Shaping an antibody against a sulfur carrier protein

A glycine, the last of a pair, ends the chain of the molybdopterin synthase sulfur carrier subunit from a Euryarchaeota archaeon. This protein is our target, and the binder is an antibody Fv. Every structure and outcome here is a computed prediction, with nothing measured at the bench.

Target: MAHVKVLLFGPLAEAYGNSESIQEIEEGFNANQLLTKMGLSEWKKKGLRCAINQNFSNFDELLKEGDEVVFLTPVSGG

Starting design: VH: EVQLVQSGAEVKKPGASVKVSCKASGYTSTIYYAYWVRQAPGQGLEWIGEIKSEDGSTNFNEKFKSRATLTVDTSTSTAYLELSSLRSEDTAVYYCARGLWFAYWGQGTLVTVSS VL: DIQMTQSPSSLSASVGDRVTITCKASQNVYKLLAWFQQKPGKAPKGLIYSANKLQSGVPSRFSGSGSGTDFTLTISSLQPEDFATYYCQQMYSIPYTFGQGTKVEIK

Co-folded model of the target and the binder:
């Protein structure tokens, strides 16, 4: 098992119930599988961005122990 | 170690265009956003826009949308900003940046617009 | 556009002083806020991300706090290399706007 930190913001964090969490995952999990575990897969339709250790990545990127994972949907405004 | 290296300083006349390049080394991800920011002399920082490496999609500060063009060459990990119809108010240092939190910055490219 | 207002615009301080800089957003930006340091002739350097998280390699005397609209950067014991201009930036809404900057000078 590996542990990753997940950061969520705005409506995504509200949907999950927490803006920051530690997720225990099986070795070889990718970001898609993490979203599914967290119940957030539907947010991909809304232009969700994924970053691992401050670098943007696709959702098929494999996760490892100690990764910091960010999911967010920037708002166009102003 | 990630490094962003920008093209050299440019001197332009009003009405011309300028194209600034930003080459990344040590950056292993094929998915990224390349950001562009400028800073006029003695002034603060102003975000110009972004381009997604994967599909070339862009978002702009509305102020620049009609005059700015962003492109990427993924084979060389190089991003480009082109700004047209230059005016003296466009005199600034132009920076590229990458990473979710603007973690990596280029050294800046001074563009001077004068008659 | 979300406006970011920093206070103060400039300050004078001595080595060893505790320095506090504030940043106020015109709208809720949650914790999508970063702090940068810039020295003359140099590109900005990231200090704090996600409002309160320290960037790699940044001394622990730097800290950030806040969420929503009110944010603070603190330097617990000012060092000679800390005399610079500091910027906050929100990353919640495009365009990703910066504060106007806070110049920290030698007293």
């Amino acid at each position: 098992m590996a542990h990753v930190k997940v950061l969520l913001f705005g409506p995504l964090a509200e949907a999950y119930g927490n803006s920051e969490s530690i997720q225990e995952i099986e070795e070889g999990f990718n970001a898609n599988q993490l979203l599914t575990k967290m119940g957030l897969s539907e947010w991909k339709k809304k232009g969700l961005r994924c970053a691992i250790n401050q670098n943007f990545s696709n959702f098929d990127e494999l996760l490892k122990e100690g990764d910091e994972v960010v999911f967010l949907t920037p708002v166009s405004g102003g | 170690e990630v490094q962003l290296v920008q093209s050299g300083a440019e001197v332009k006349k009003p009405g011309a265009s300028v194209k600034v390049s930003c080459k990344a080394s040590g950056y292993t991800s094929t998915i990224y956003y390349a950001y562009w920011v400028r800073q006029a002399p003695g002034q603060g920082l102003e975000w110009i826009g972004e381009i997604k490496s994967e599909d070339g999609s862009t978002n702009f500060n509305e102020k620049f949308k009609s005059r700015a063009t962003l492109t990427v060459d993924t084979s060389t990990s190089t991003a480009y900003l082109e700004l047209s119809s230059l005016r003296s108010e466009d005199t600034a240092v132009y920076y590229c940046a990458r990473g979710l939190w603007f973690a990596y910055w280029g050294q800046g490219t001074l563009v001077t617009v004068s008659s | 556009d979300i406006q970011m207002t920093q206070s103060p615009s400039s300050l004078s301080a001595s080595v060893g002083d505790r320095v506090t800089i504030t940043c106020k957003a015109s709208q809720n930006v949650y914790k999508l806020l970063a702090w940068f340091q810039q020295k003359p002739g140099k590109a900005p350097k990231g200090l704090i991300y996600s409002a309160n998280k320290l960037q790699s390699g940044v001394p622990s005397r730097f800290s950030g706090s806040g969420s929503g609209t009110d944010f603070t950067l603190t330097i617990s014991s000012l060092q000679p290399e800390d005399f610079a201009t500091y910027y906050c930036q929100q990353m919640y809404s495009i365009p990703y706007t910066f504060g106007q900057g806070t110049k920290v000078e030698i007293k």

Binder residues carry HC or LC for heavy or light chain, numbered sequentially along each; unmarked residues are the target's. Each round is compared with the incumbent, the best design so far.

1. What happens with LC tyrosine 30 to glutamate, LC leucine 32 to lysine and LC tyrosine 96 to lysine? The originals touch Gly10, Phe9 and, faintly, Arg49 and Pro74, respectively. The set is predicted to destabilize the complex severely. No reliable pose emerges; the new charges may suit this largely nonpolar surface poorly.

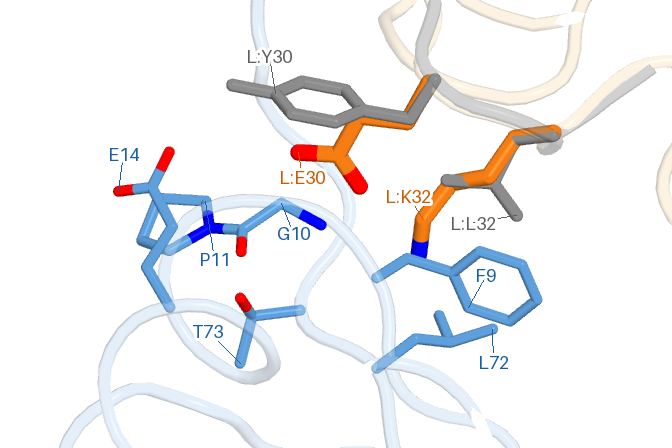
LC tyrosine 30 to glutamate and leucine 32 to lysine, overlaid on the earlier pose near Phe9 and Gly10, with old side chains gray, new ones orange and target residues blue. Here and below, any dashes link polar atoms that lie close in one sampled model; a bond that most other predictions lack is treated as absent in the text.

2. How does HC leucine 100 to threonine fare? This CDR-H3 leucine lies against Ala51, Gln54, Phe56, Val70 and Leu72, with a backbone hydrogen bond to Gln54. The modelled interface deteriorates sharply. The pose becomes uncertain, perhaps because a polar, branched side chain fits this greasy patch badly.

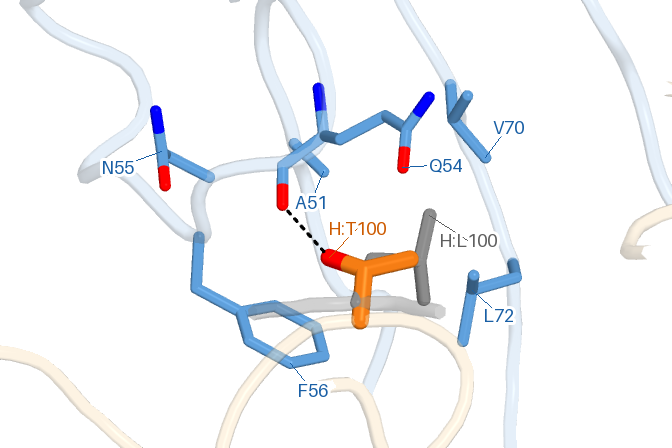
HC leucine 100 to threonine, with Ala51, Gln54, Phe56, Val70 and Leu72.

3. What follows from HC tyrosine 33 to phenylalanine, LC leucine 32 to arginine and LC serine 50 to threonine? The tyrosine hydrogen-bonds to Arg49 and rests on it and Phe56, the leucine meets Phe9, and the serine grazes Leu7 and Phe9. Binding is predicted to weaken. Both new LC residues contact Phe9, but the Arg49 hydrogen bond disappears with the hydroxyl, and LC Ile94 loses its backbone bond to Val75. Either loss could contribute.

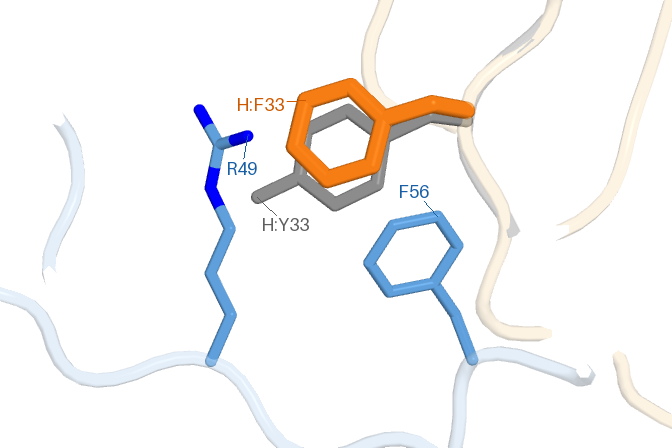
HC tyrosine 33 to phenylalanine, with Arg49 and Phe56.

4. What about HC isoleucine 31 to phenylalanine with HC leucine 100 to alanine? The isoleucine touches Ser57 and Asn58, and the leucine covers the patch around Ala51. The pair is predicted to be very harmful. With no trustworthy pose, neither replacement can be singled out.

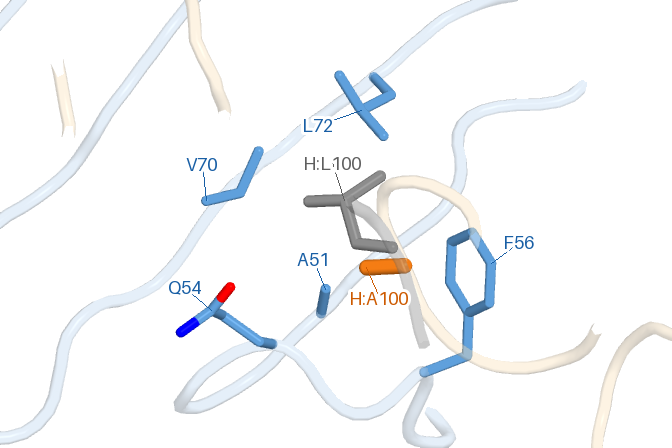
HC leucine 100 to alanine, with Ala51, Phe56, Val70 and Leu72.

5. Where do HC isoleucine 31 to tyrosine and HC tryptophan 101 to phenylalanine lead? The isoleucine meets Ser57 and Asn58, the tryptophan Phe9 and Gln54. The modelled interface improves, and this becomes the incumbent. HC Tyr31 adds contact with Phe56, while HC Phe101 only brushes its partners and HC Ser29 loses a hydrogen bond to the Phe56 backbone. The added aromatic packing may outweigh these losses.

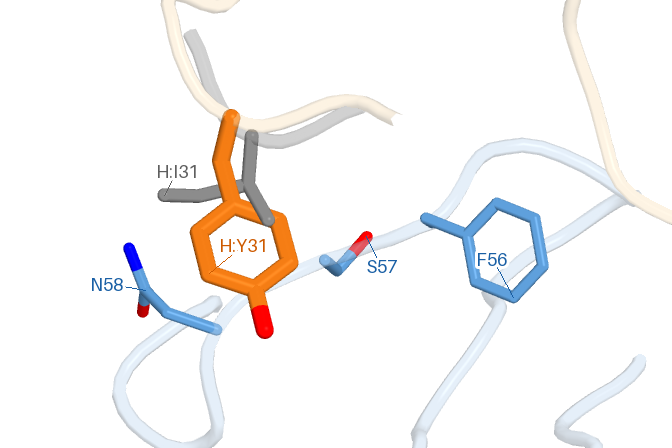
HC isoleucine 31 to tyrosine, with Phe56, Ser57 and Asn58.

6. How does the complex take LC leucine 32 to phenylalanine and LC serine 50 to arginine? The leucine rests on Phe9, and the serine skims Leu7 and Phe9. The modelled interaction gets much weaker. Yet the new ring reaches Leu72, and the arginine bonds to Ser19 and forms a salt bridge with Glu20. LC Lys31 loses Phe9, so crowding may be responsible.

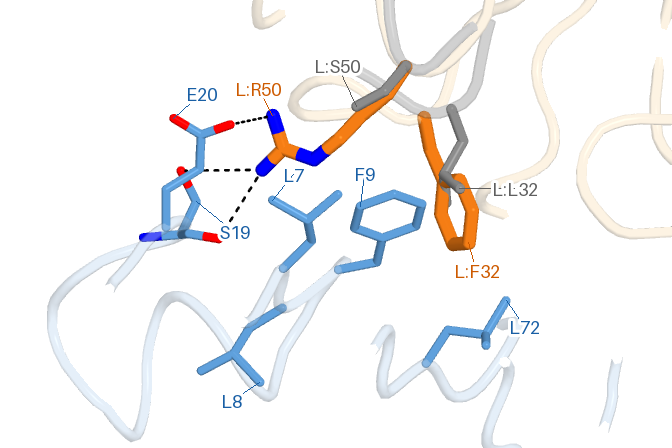
LC leucine 32 to phenylalanine and serine 50 to arginine, with Phe9, Ser19, Glu20 and Leu72.

7. What does LC tyrosine 30 to serine do? The ring lies against Gly10. The replacement is predicted to be harmless, though no gain, and the incumbent stays. Serine hydrogen-bonds to the Gly10 backbone, apparently making up for the lost packing.

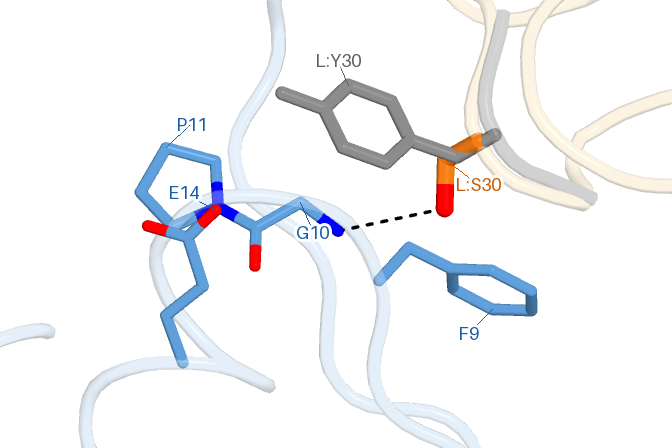
LC tyrosine 30 to serine, with Phe9, Gly10 and Pro11.

8. What comes of HC tyrosine 32 to valine, HC tyrosine 35 to serine and LC tyrosine 92 to isoleucine? The first grazes Phe56, the second presses on it, and the third touches Val75. Together they are predicted to destabilize the complex. LC Ile92 holds Val75 and bonds to its backbone, but HC Ser35 makes no lasting contact and HC Tyr31 leaves Phe56 and Ser57. Thinner cover of Phe56 is a likely cost.

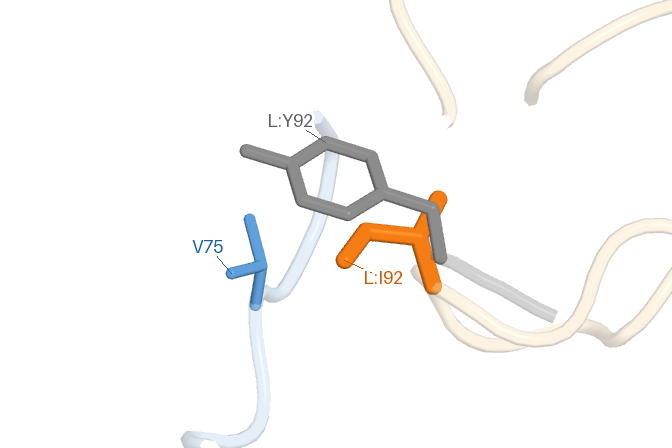
LC tyrosine 92 to isoleucine, with Val75.

9. How does HC leucine 100 to arginine turn out? The leucine spans Ala51, Gln54, Phe56, Val70 and Leu72. Arginine is predicted to weaken binding. It gives up Val70 and Leu72, bonding instead to the Asn53 backbone and forming a salt bridge with Glu68. These gains may not repay the cost of burying a charge.

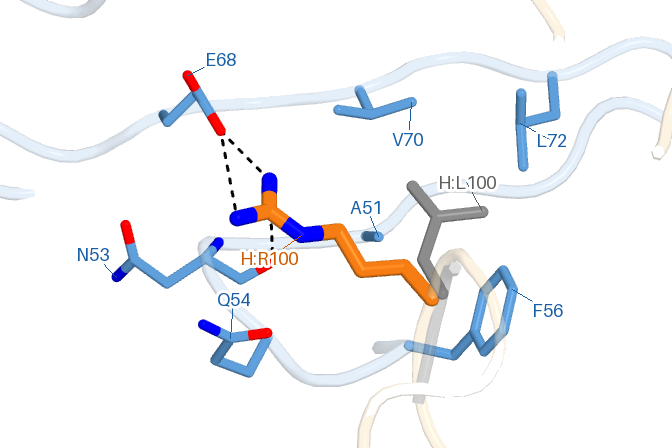
HC leucine 100 to arginine, with Asn53, Glu68, Val70 and Leu72.

10. What of HC tyrosine 35 to tryptophan, LC tyrosine 49 to valine and LC isoleucine 94 to valine? HC Tyr35 touches Phe56, LC Tyr49 meets Gln54 and hydrogen-bonds to Glu68, and LC Ile94 pairs with the backbone of Val75 and Gly77. The modelled interface deteriorates. Tryptophan keeps Phe56, and LC Val94 trades Gly77 for contact with Ser76. LC Val49 falls short of the target, and HC bonds to Gln54 and Asn55 vanish, suggesting that this loop is held more loosely.

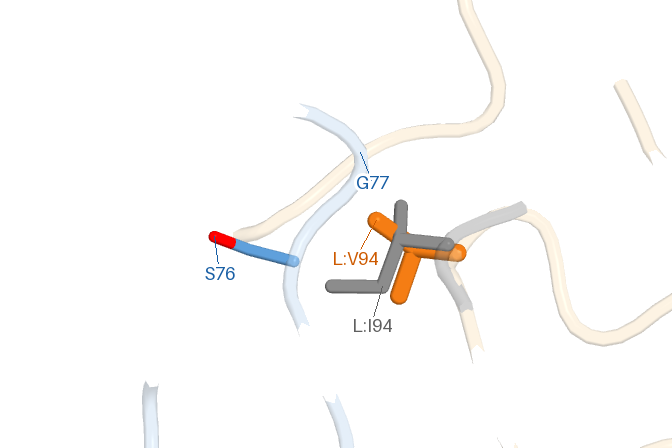
LC isoleucine 94 to valine near Ser76 and Gly77, with the old binder overlaid on the new pose.

11. What results from HC tyrosine 31 to phenylalanine, LC asparagine 52 to serine and LC lysine 53 to arginine? The tyrosine covers Phe56 through Asn58, and the asparagine has no lasting partner. The lysine touches Leu7 and pairs with Glu20, close to the like charge of Lys5. Predicted binding weakens greatly. All those contacts persist, and HC Leu100 losing Leu72 hardly explains the drop.

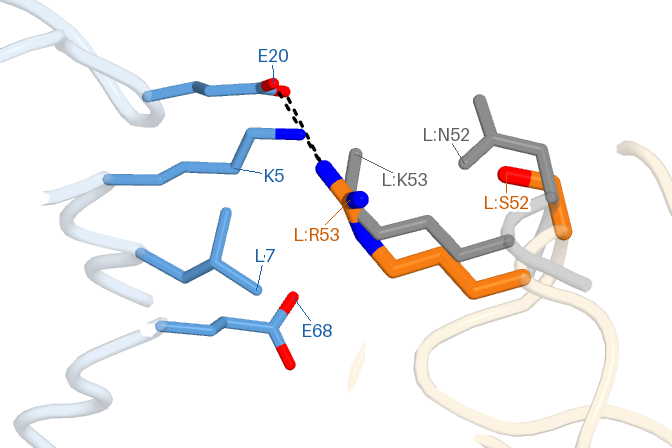
LC lysine 53 to arginine and asparagine 52 to serine, with Lys5, Leu7 and Glu20.

12. How do HC tyrosine 31 to alanine and LC tyrosine 49 to glycine fare? The first ring covers Phe56 through Asn58, the second Gln54 and Glu68. They are predicted to be severely harmful. Alanine misses Phe56, glycine touches nothing steadily, and the HC bonds to Gln54 and Asn55 go again. New contacts at the rim apparently cannot compensate.

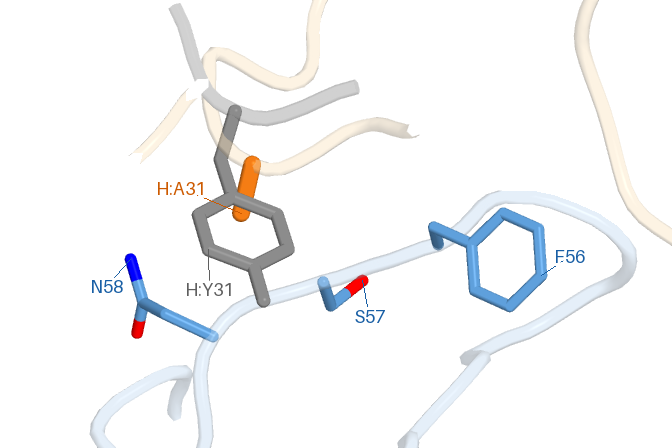
HC tyrosine 31 to alanine, with Phe56, Ser57 and Asn58.

13. And LC tyrosine 49 to glutamate alone? This framework tyrosine lies on Gln54 and Glu68, hydrogen-bonding to the latter. The modelled interaction gets weaker. Glutamate only grazes Gln54, and HC Tyr104 loses its bond to Asn55. The ring and hydroxyl probably matter, and an acid may also repel Glu68.

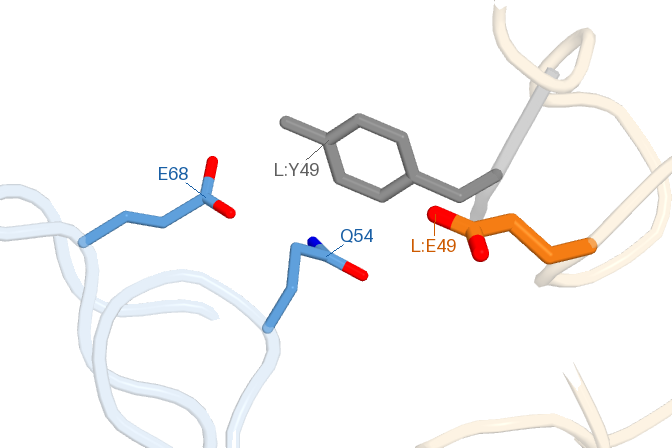
LC tyrosine 49 to glutamate, with Gln54 and Glu68.

14. What happens with LC asparagine 52 to aspartate, LC methionine 91 to leucine and LC tyrosine 96 to phenylalanine? Only the tyrosine reaches the target, skimming Arg49. The set is predicted to stabilize the complex and becomes the incumbent. LC Phe96 settles against Pro74, a plausible nonpolar match, though the other replacements could help indirectly.

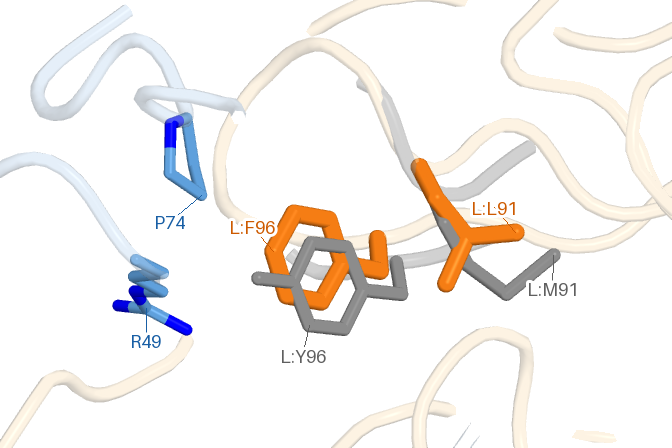
LC tyrosine 96 to phenylalanine and methionine 91 to leucine, with Arg49 and Pro74.

15. What does HC leucine 100 to alanine do by itself here? The leucine still touches Ala51, Gln54, Phe56, Val70 and Leu72. It is predicted to be a helpful replacement and is carried forward. Alanine retains Gln54, its backbone bond and Phe56, while HC Phe101 gains Phe9 and LC Asp1 bonds to the Gly78 backbone. Less bulk may let the binder reseat. Round 4 included the same replacement, so its neighbours evidently matter.

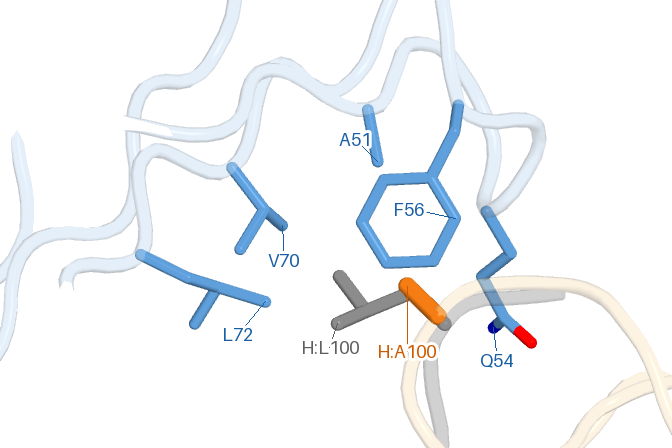
HC leucine 100 to alanine, with Ala51, Gln54, Phe56, Val70 and Leu72.

16. Where do HC glycine 99 to glutamate and HC phenylalanine 101 to arginine lead? The glycine brushes Gln54 and Phe56, and the ring rests on Phe9. The modelled interface deteriorates drastically. No dependable pose remains, possibly because bulky charges fit poorly between the target's aromatic rings.

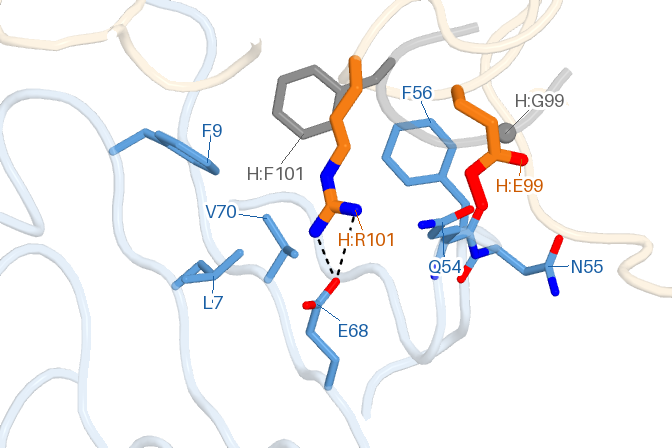
HC glycine 99 to glutamate and phenylalanine 101 to arginine, with Phe9, Gln54 and Phe56.

17. What follows from HC tyrosine 31 to phenylalanine, HC alanine 100 to leucine and HC phenylalanine 101 to tryptophan? They currently touch Phe56 through Asn58, Gln54 and Phe56, and Phe9, respectively. Predicted binding is essentially unchanged, so the incumbent stays. Leucine regains Ala51, Val70 and Leu72, and tryptophan adds Gln54, but the bonds to Asn55 and Gly78 go. Gains and losses may cancel.

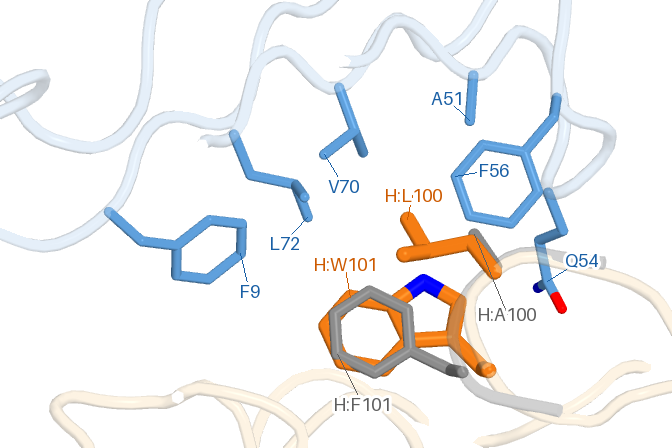
HC alanine 100 to leucine and phenylalanine 101 to tryptophan, with Phe9, Gln54, Val70 and Leu72.

The best design combines rounds 5, 14 and 15. Its interface is modelled with confidence, and it is predicted to bind far more strongly than the start.

Final design: VH: EVQLVQSGAEVKKPGASVKVSCKASGYTSTYYYAYWVRQAPGQGLEWIGEIKSEDGSTNFNEKFKSRATLTVDTSTSTAYLELSSLRSEDTAVYYCARGAFFAYWGQGTLVTVSS VL: DIQMTQSPSSLSASVGDRVTITCKASQNVYKLLAWFQQKPGKAPKGLIYSADKLQSGVPSRFSGSGSGTDFTLTISSLQPEDFATYYCQQLYSIPFTFGQGTKVEIK

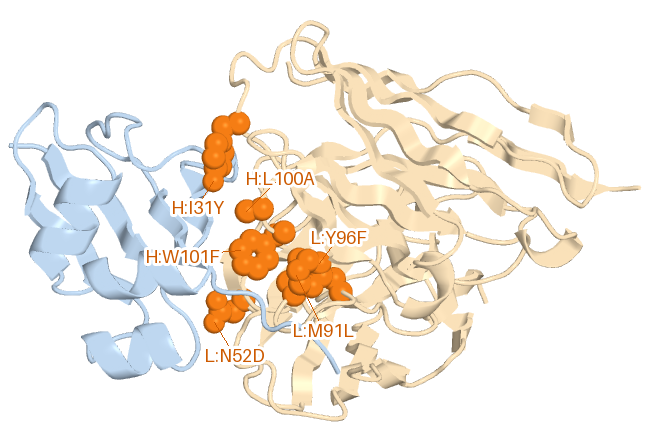
The final complex, with the target pale blue, the binder pale orange and changed side chains as orange spheres.

What does this target want? The predictions favor aromatic residues at HC 31, 33 and 35 around Phe56, with HC Tyr33 and HC Glu50 holding Arg49. They favor moderate nonpolar side chains against Phe9, as in HC Phe101 and LC Leu32, and a tyrosine at LC 49 for Glu68. HC 100 does best nonpolar, with its backbone bonded to Gln54; alanine suffices in the final setting. LC 92 to 94 hold the target's tail through backbone bonds, with LC Phe96 on Pro74, while LC 30 tolerates serine. The predictions disfavor new charges at HC 99 to 101, threonine at HC 100, combined bulk at LC 32 and 50, and stripping rings away from Phe56 or Glu68.